# Mutations in an antibody Fv against phosphocarrier protein NPr

The target was phosphocarrier protein NPr: MDKVIRRMEIVNEKGLHARAAAKLVEVVEGFDARAEVSCNGQSASGDSIMGLLMLAAAKGTTIDVEVVGPDATPLAEAVSALVADRFGESM

The starting Fv, with its heavy and light chains each numbered sequentially, was: VH: EVQLVQSGAEVKKPGASVKVSCKASGYDITIYLMHWVRQAPGQGLEWIGYINVRRGKTTYARKFQGRVTMTADTSTSTVYMELSSLRSEDTAVYYCARSRLPLSFDLGYWGQGTLVTVSS VL: DVQVTQSPSSLSASVGDRVTITCRSSQSLLALYGINKLSWYLHKPGKAPQLLIYEGEYRESGVPDRFSGSGSGTDFTLTISSLQPEDFATYYCQQSVSTSPTFGQGTKVEIK

Predicted starting complex, target first:
């Protein structure tokens, strides 16, 4: 089972708020893999909107994303792309 | 930079087939859906279908079911659309388009288009 | 299939005018997590279509501020606050709530 760890910075104005968390969960659920998102000593499953919201990852926060499963590499790339694209938000 | 470069214009007779290529660069074609859209002269945009390269899964609009085949070659980062049993109403500009995000249907990146002309 | 219908089919306007185009869906486009699955495109002859608005309201990168999207569920509006010469084009909405996305019939914006 493949394992990938990526570190990335939150770059959208609103950070990992409800809409952003929903987009992340939607991406994670499309792959045969699991993601764990961590920042500031806390972690949450990538398929839990409430867990992700509790991280309170604001703009400028560095998060670690650990992905495990058969689709670990493509999911890690998809999450990196989503975060870099400001979760689909214009700012 | 994401770029989609399509094969050149084609002239075909009714009953023939056409295979249009779309070479992708700047990203991994196994991560994003690739869609095909056409526009016939004087008509609106018409969605044809998409391919999920990673899953080897295709979904086609009902109108094209049975006449269209989409394939990919990951070694060349190229997606193909083949349309068979061509008719004059298949004359159109055919576009490949990549989703904006993985598994999304918002089409953020487009090829330059390929004119396919079907005439006797 | 989920159908979307645009109104008007065409309109004539002058540079500087405020233009509104509507898109109405046969089913709600509001998906899970409150995300509207509606996008708007600009298309000029001889060029590829250009994505303007996604998820009902968000501008794609590089799209000028004069373009805005609004609405939710079944009724959506594209607004151009001050029409510019380069905005004379055909505009399409597209639903993607289903796995078989469909485009509206288009709205042609012509110079008056």
């Amino acid at each position: 089972m493949d394992k990938v760890i990526r570190r990335m910075e939150i770059v959208n104005e609103k950070g990992l708020h409800a809409r952003a968390a929903a987009k992340l969960v939607e991406v994670v659920e499309g792959f045969d893999a699991r993601a764990e998102v961590s920042c500031n000593g806390q972690s949450a499953s990538g398929d839990s909107i409430m867990g992700l919201l509790m991280l309170a990852a604001a703009k400028g926060t560095t998060i670690d994303v650990e992905v495990v499963g058969p689709d670990a590499t493509p999911l890690a790339e998809a999450v990196s792309a989503l975060v870099a694209d400001r979760f689909g938000e214009s700012m | 930079e994401v770029q989609l470069v399509q094969s050149g214009a084609e002239v075909k007779k009714p009953g023939a087939s056409v295979k249009v290529s779309c070479k992708a660069s700047g990203y991994d074609i196994t991560i994003y859906l690739m869609h095909w859209v056409r526009q016939a002269p004087g008509q609106g945009l018409e969605w044809i279908g998409y391919i999920n390269v990673r899953r080897g899964k295709t979904t086609y609009a009902r109108k094209f079911q049975g006449r269209v085949t989409m394939t990919a070659d990951t070694s060349t980062s190229t997606v193909y659309m083949e349309l068979s049993s061509l008719r004059s109403e298949d004359t159109a500009v055919y576009y490949c388009a990549r989703s904006r995000l993985p598994l999304s249907f918002d089409l953020g990146y487009w090829g330059q288009g390929t004119l396919v002309t079907v005439s006797s | 299939d989920v159908q979307v219908t645009q109104s008007p089919s065409s309109l004539s306007a002058s540079v500087g005018d405020r233009v509104t185009i509507t898109c109405r869906s046969s089913q709600s486009l509001l998906a899970l997590y409150g995300i509207n699955k509606l996008s708007w495109y600009l298309h000029k002859p001889g060029k590829a279509p250009q994505l303007l608005i996604y998820e009902g309201e968000y501008r794609e990168s590089g799209v000028p501020d004069r373009f805005s999207g609004s609405g939710s569920g079944t009724d959506f509006t594209l607004t151009i606050s001050s029409l510019q010469p380069e905005d004379f084009a055909t505009y399409y909405c597209q639903q993607s709530v289903s796995t078989s996305p469909t485009f509206g019939q288009g709205t042609k914006v012509e110079i008056k």

All structures and changes in binding described here were predicted by computation, and none was measured.

## Heavy I to E at position 31

Mutating I to E at heavy position 31 greatly reduced predicted binding. In CDR-H1, the isoleucine had rested against target P74, E77 and A78, whereas the variant could not be placed on the target with confidence. A carboxylate probably suited this helical patch poorly, since it replaced a nonpolar surface and brought negative charge toward target E77.

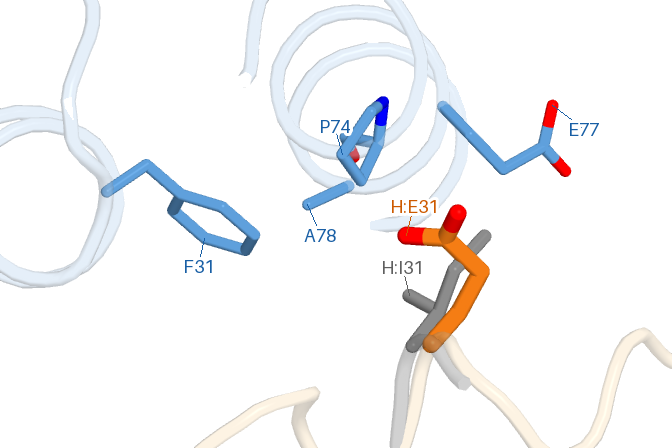
Heavy I (gray) to E (orange) at position 31, overlaid on the earlier pose, with target F31, P74, E77 and A78 in blue. In every panel, a dashed line is a polar contact in that particular model; some don't hold up in repeat predictions, and the text doesn't count them.

## Light I to F at position 35

Predicted binding improved with I to F at light position 35, and this variant became the incumbent. The isoleucine in CDR-L1 had touched only target K23, but the ring lay against A22, K23 and E26. Its broad face plausibly covered more of the hydrocarbon that even charged side chains present along a helix.

The pose also shifted, so the gain may not have been purely local. Heavy Y32 gained a hydrogen bond to target E77, and heavy I31 exchanged target A78 for T73. Heavy R54 left target F31, and heavy R55 lost its bond to the backbone of target G30.

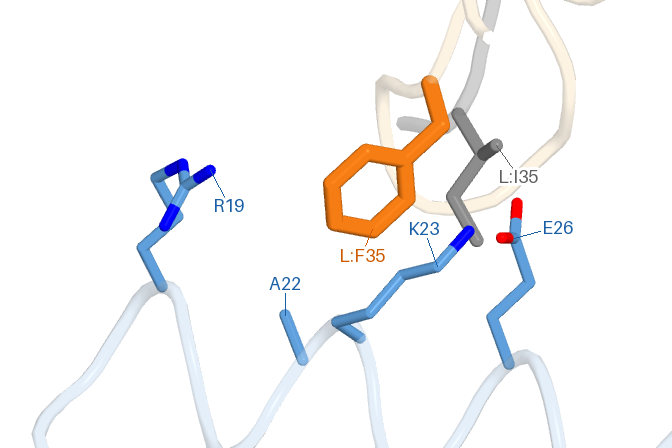
Light I to F at position 35, overlaid on the new pose, with target R19, A22, K23 and E26.

## Light F to Y at position 35

Adding a hydroxyl, by F to Y at light position 35, reduced predicted binding. The tyrosine hydrogen-bonded to target E26 and lay against R19 and K23, giving up the phenylalanine's packing with A22 and E26. As the pose moved, heavy L101 and L103 found new contacts, but heavy Y32 lost its hold on target E77. The new hydrogen bond apparently did not repay the rearrangement.

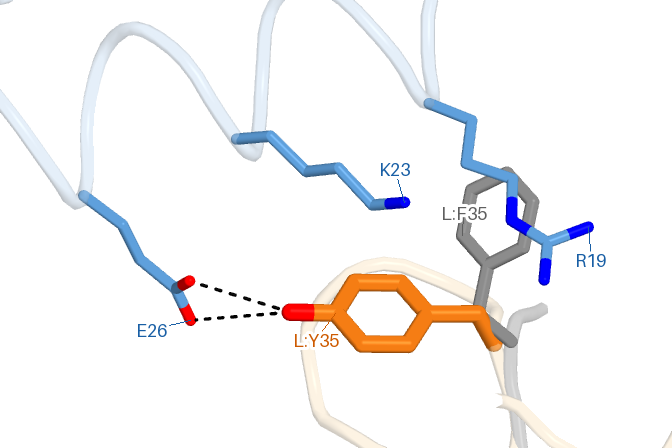
Light F to Y at position 35, overlaid on the new pose, with target R19, K23 and E26.

## Light Y to K at position 33

The variant with Y to K at light position 33 had reduced predicted binding. This CDR-L1 tyrosine had spread across target V25, E26, E29 and I49 and hydrogen-bonded to E29. Lysine kept contact with target V25 and E26 and formed a salt bridge with E29, but no longer reached I49. Heavy R100 also came near the like charge of target K23. An ion pair, costly to desolvate, may have been insufficient compensation for the ring's coverage.

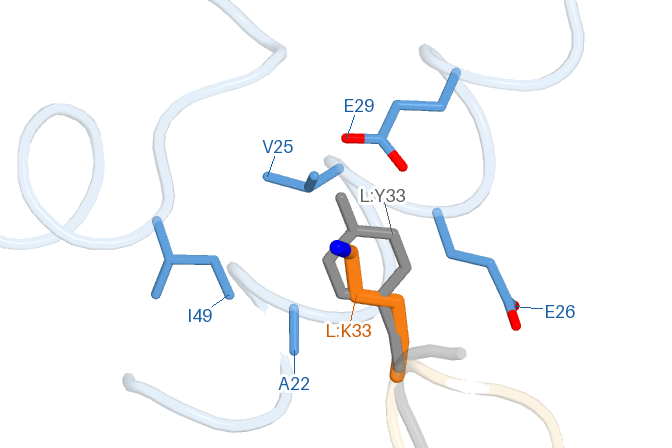
Light Y to K at position 33, with target A22, V25, E26, E29 and I49.

## Light F to L at position 35

Predicted binding was reduced by F to L at light position 35, so phenylalanine stayed. Leucine still met target K23 and E26 but lost A22, which light Y33 picked up instead. Even the relief of a like-charge approach between light K37 and target K23 did not offset the change. Taken with isoleucine and tyrosine, this suggested a preference for a flat aromatic face without a polar tip.

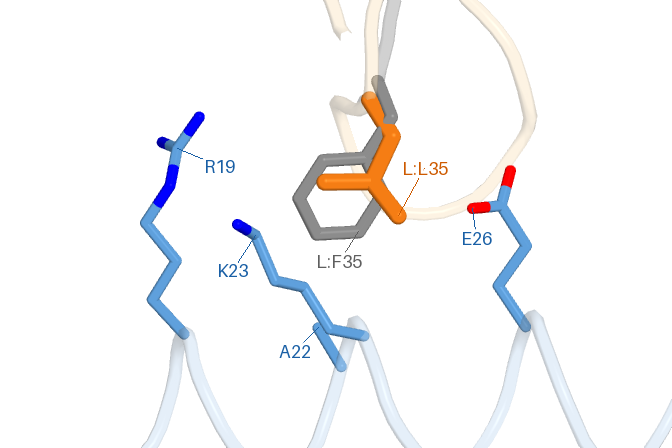
Light F to L at position 35, with target R19, A22, K23 and E26.

## Heavy P to I at position 102

In CDR-H3, P to I at heavy position 102 reduced predicted binding. Proline had nestled among target F31, P74, E77 and A78, of which isoleucine retained only A78. The pose shifted and drew heavy I31 away from target T73, P74 and E77, although hydrogen bonds appeared from heavy Y32 to target D85 and from heavy R100 to the backbone of target G88. Proline's compact ring and restricted backbone probably helped seat the loop.

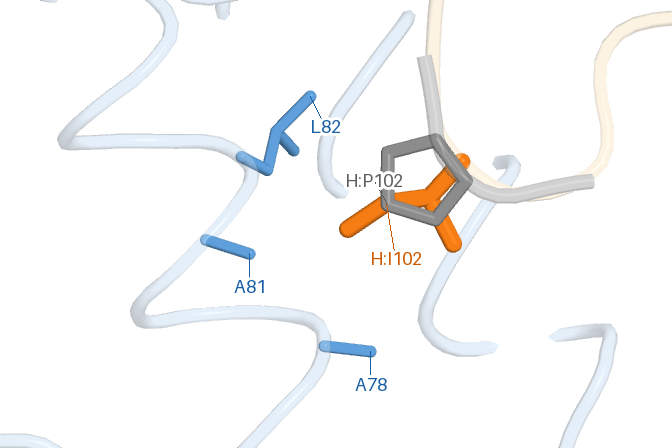
Heavy P to I at position 102, overlaid on the new pose, with target A78, A81 and L82.

## Light Y to A at position 58

Mutating Y to A at light position 58 greatly improved predicted binding, giving a new incumbent that carried both light F35 and A58. The CDR-L2 tyrosine had hydrogen-bonded to target R19 and leaned on G88, while alanine merely grazed G88. The contacts did not explain the gain, since interactions were lost and none appeared elsewhere. The bulky ring may have carried a steric or desolvation cost greater than the worth of its hydrogen bond.

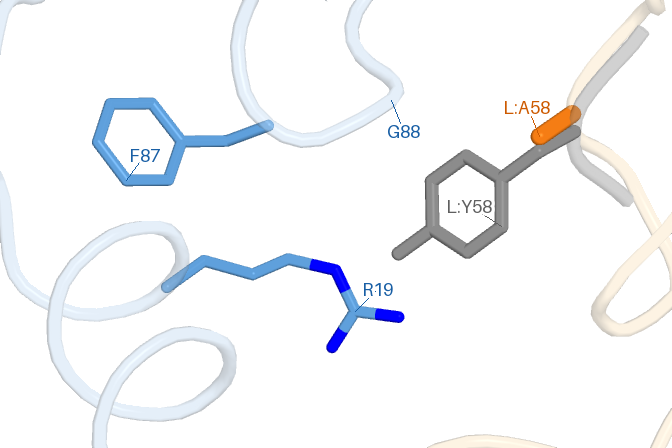
Light Y to A at position 58, with target R19, F87 and G88.

## Heavy R to F at position 100

Against the new incumbent, R to F at heavy position 100 sharply reduced predicted binding. The CDR-H3 arginine had made only glancing contact with target D85, yet with phenylalanine no reliable pose emerged. So slight a contact did not account for the loss, although the arginine had formed a salt bridge with target D85 in the starting design, hinting that its charge mattered.

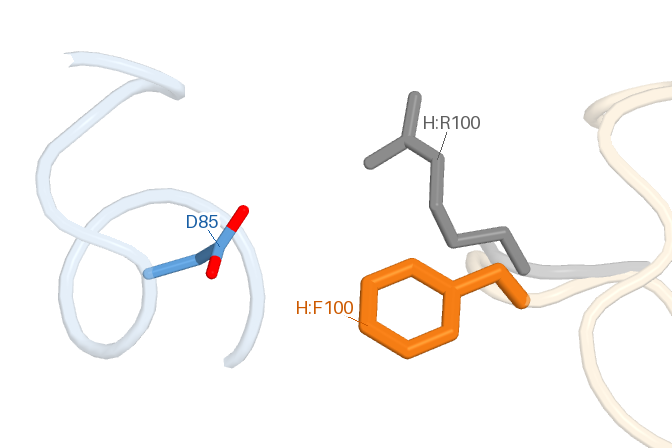
Heavy R to F at position 100, overlaid on the earlier pose, with target D85.

## Heavy R to Y at position 100

Predicted binding was also greatly reduced by R to Y at heavy position 100. Where arginine had brushed target D85, the tyrosine variant had no dependable placement. A hydroxyl can donate a hydrogen bond to a carboxylate, but that ability seemed no substitute for arginine's charge or flexible reach.

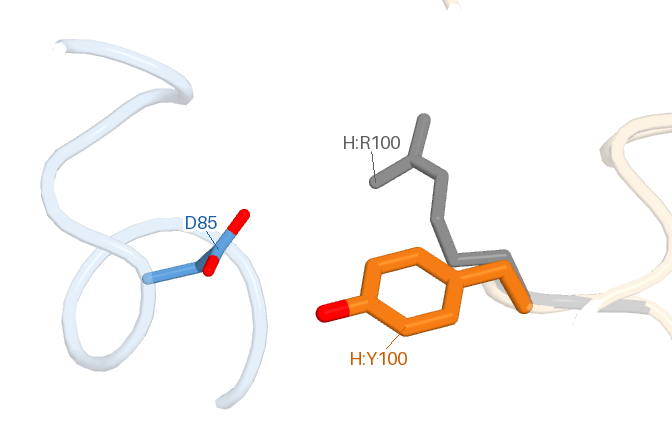
Heavy R to Y at position 100, overlaid on the earlier pose, with target D85.

## Light Y to R at position 33

The mutation Y to R at light position 33 left predicted binding essentially unchanged, and the incumbent kept its tyrosine. Arginine lay along target E26 and formed a salt bridge with E29, losing the ring's contacts with V25 and I49. Nearby, the backbone of light G34 gained a hydrogen bond to target R19. That bond, or the broad planar guanidinium group, may explain why arginine broke even where lysine had not.

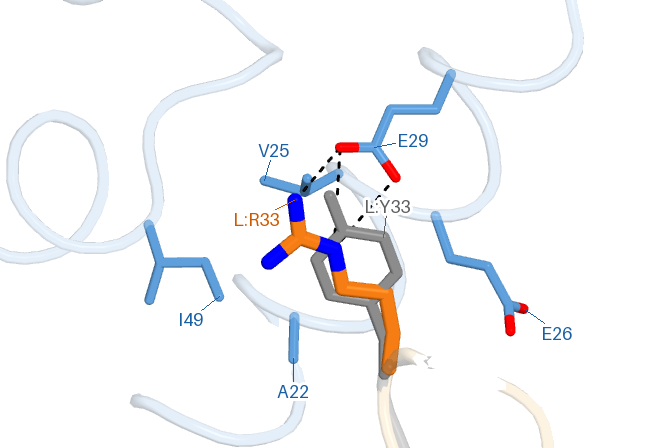
Light Y to R at position 33, with target A22, V25, E26, E29 and I49.

## Heavy R to W at position 54

Predicted binding held about level with R to W at heavy position 54, and the mutation was not kept. Both CDR-H2 residues touched target P74 and hydrogen-bonded to the backbone of P70. Tryptophan gave up the salt bridge to target D2 but added contact with T73, while heavy R100 formed a salt bridge with target D85. The gains and losses appeared to cancel.

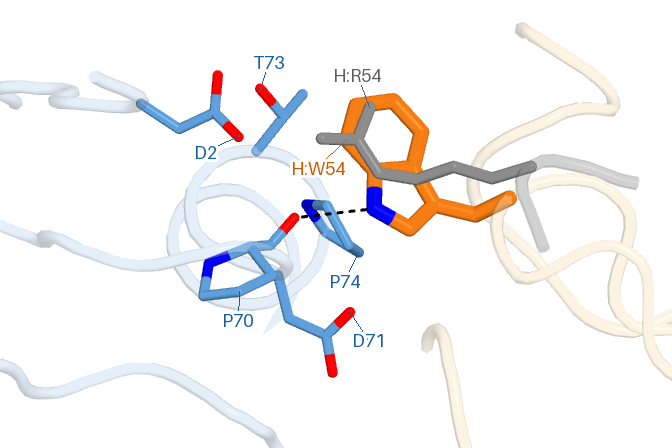
Heavy R to W at position 54, with target D2, P70, D71, T73 and P74.

## Light Y to S at position 33

The change of Y to S at light position 33 brought a large reduction in predicted binding. Serine touched and hydrogen-bonded to target E26, but lost the tyrosine's contacts with V25, E29 and I49. Heavy P102 also parted from target E77. Since both long basic residues had engaged target E29 and fared better, serine was probably too short to span this site.

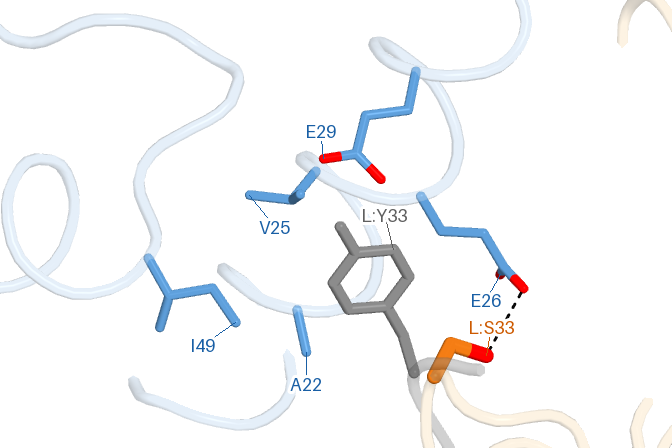
Light Y to S at position 33, with target A22, V25, E26, E29 and I49.

## Heavy R to A at position 100

Truncating R to A at heavy position 100 greatly reduced predicted binding. The arginine's marginal contact with target D85 again gave way to an uncertain pose. Because a small residue failed as the aromatic ones had, excess bulk could not be the whole explanation. Arginine itself seemed to be needed, perhaps for electrostatic attraction or for the shape of CDR-H3.

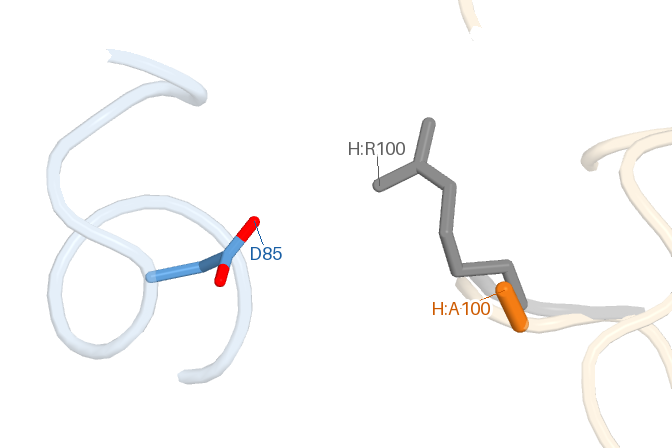
Heavy R to A at position 100, overlaid on the earlier pose, with target D85.

## Light Y to A at position 54

With Y to A at light position 54, predicted binding was strongly reduced. This framework tyrosine had hydrogen-bonded to target D85, and alanine made no lasting contact with the target. The loss of that bond, and possibly of the ring's support for neighboring loops, was the likely cause. The same substitution had helped at light position 58, so its effect depended on the surroundings.

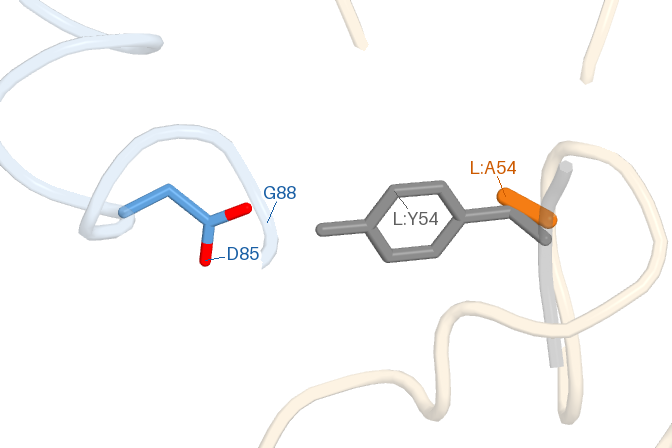
Light Y to A at position 54, with target D85 and G88.

## Light S to R at position 100

Mutating S to R at light position 100 made no appreciable difference to predicted binding, and the incumbent stood. Neither residue at this CDR-L3 site kept up a contact with the target, so the added charge presumably lay too far away to matter.

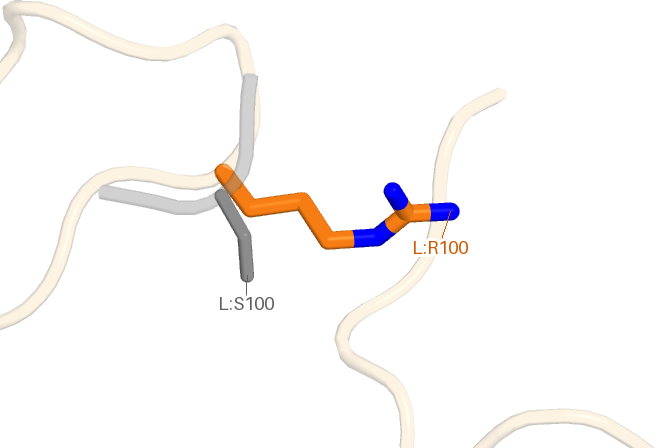
Light S to R at position 100, with no target residue near enough to be drawn.

## The final design: light I to F at position 35 and Y to A at position 58

The best design carried light F35 and A58 with an unaltered heavy chain. Its predicted binding was greatly improved over the start, and its interface was modelled with confidence.

Its sequence was: VH: EVQLVQSGAEVKKPGASVKVSCKASGYDITIYLMHWVRQAPGQGLEWIGYINVRRGKTTYARKFQGRVTMTADTSTSTVYMELSSLRSEDTAVYYCARSRLPLSFDLGYWGQGTLVTVSS VL: DVQVTQSPSSLSASVGDRVTITCRSSQSLLALYGFNKLSWYLHKPGKAPQLLIYEGEARESGVPDRFSGSGSGTDFTLTISSLQPEDFATYYCQQSVSTSPTFGQGTKVEIK

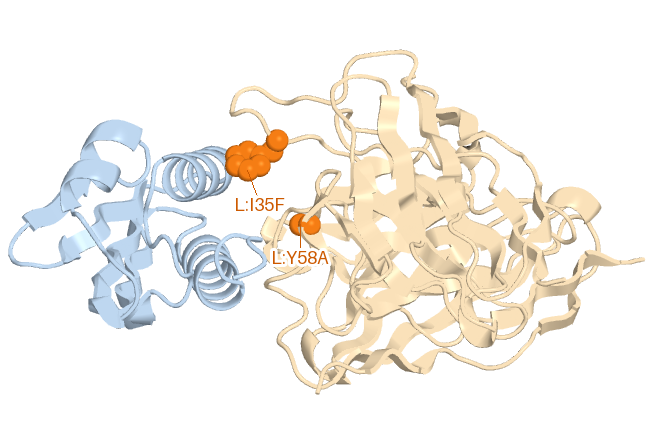
The final complex, with the target pale blue, the binder pale orange and the side chains that differ from the start as orange spheres.

Along the target helix bearing A22, K23, E26 and E29, the predictions favored broad side chains from CDR-L1. Phenylalanine was preferred at light position 35 over isoleucine, leucine or tyrosine. Light position 33 needed reach, with tyrosine and arginine about equal, lysine poorer and serine much poorer.

Around target P74 and E77, the predictions favored nonpolar heavy I31 and compact heavy P102, and disfavored glutamate at the former and isoleucine at the latter. Heavy position 54 accepted arginine or tryptophan, each a donor to the backbone of target P70. Near target D85, heavy R100 and light Y54 were residues to preserve, however modest their contacts looked. Beside target R19 and G88, the predictions favored a small side chain at light position 58, even at the price of a hydrogen bond.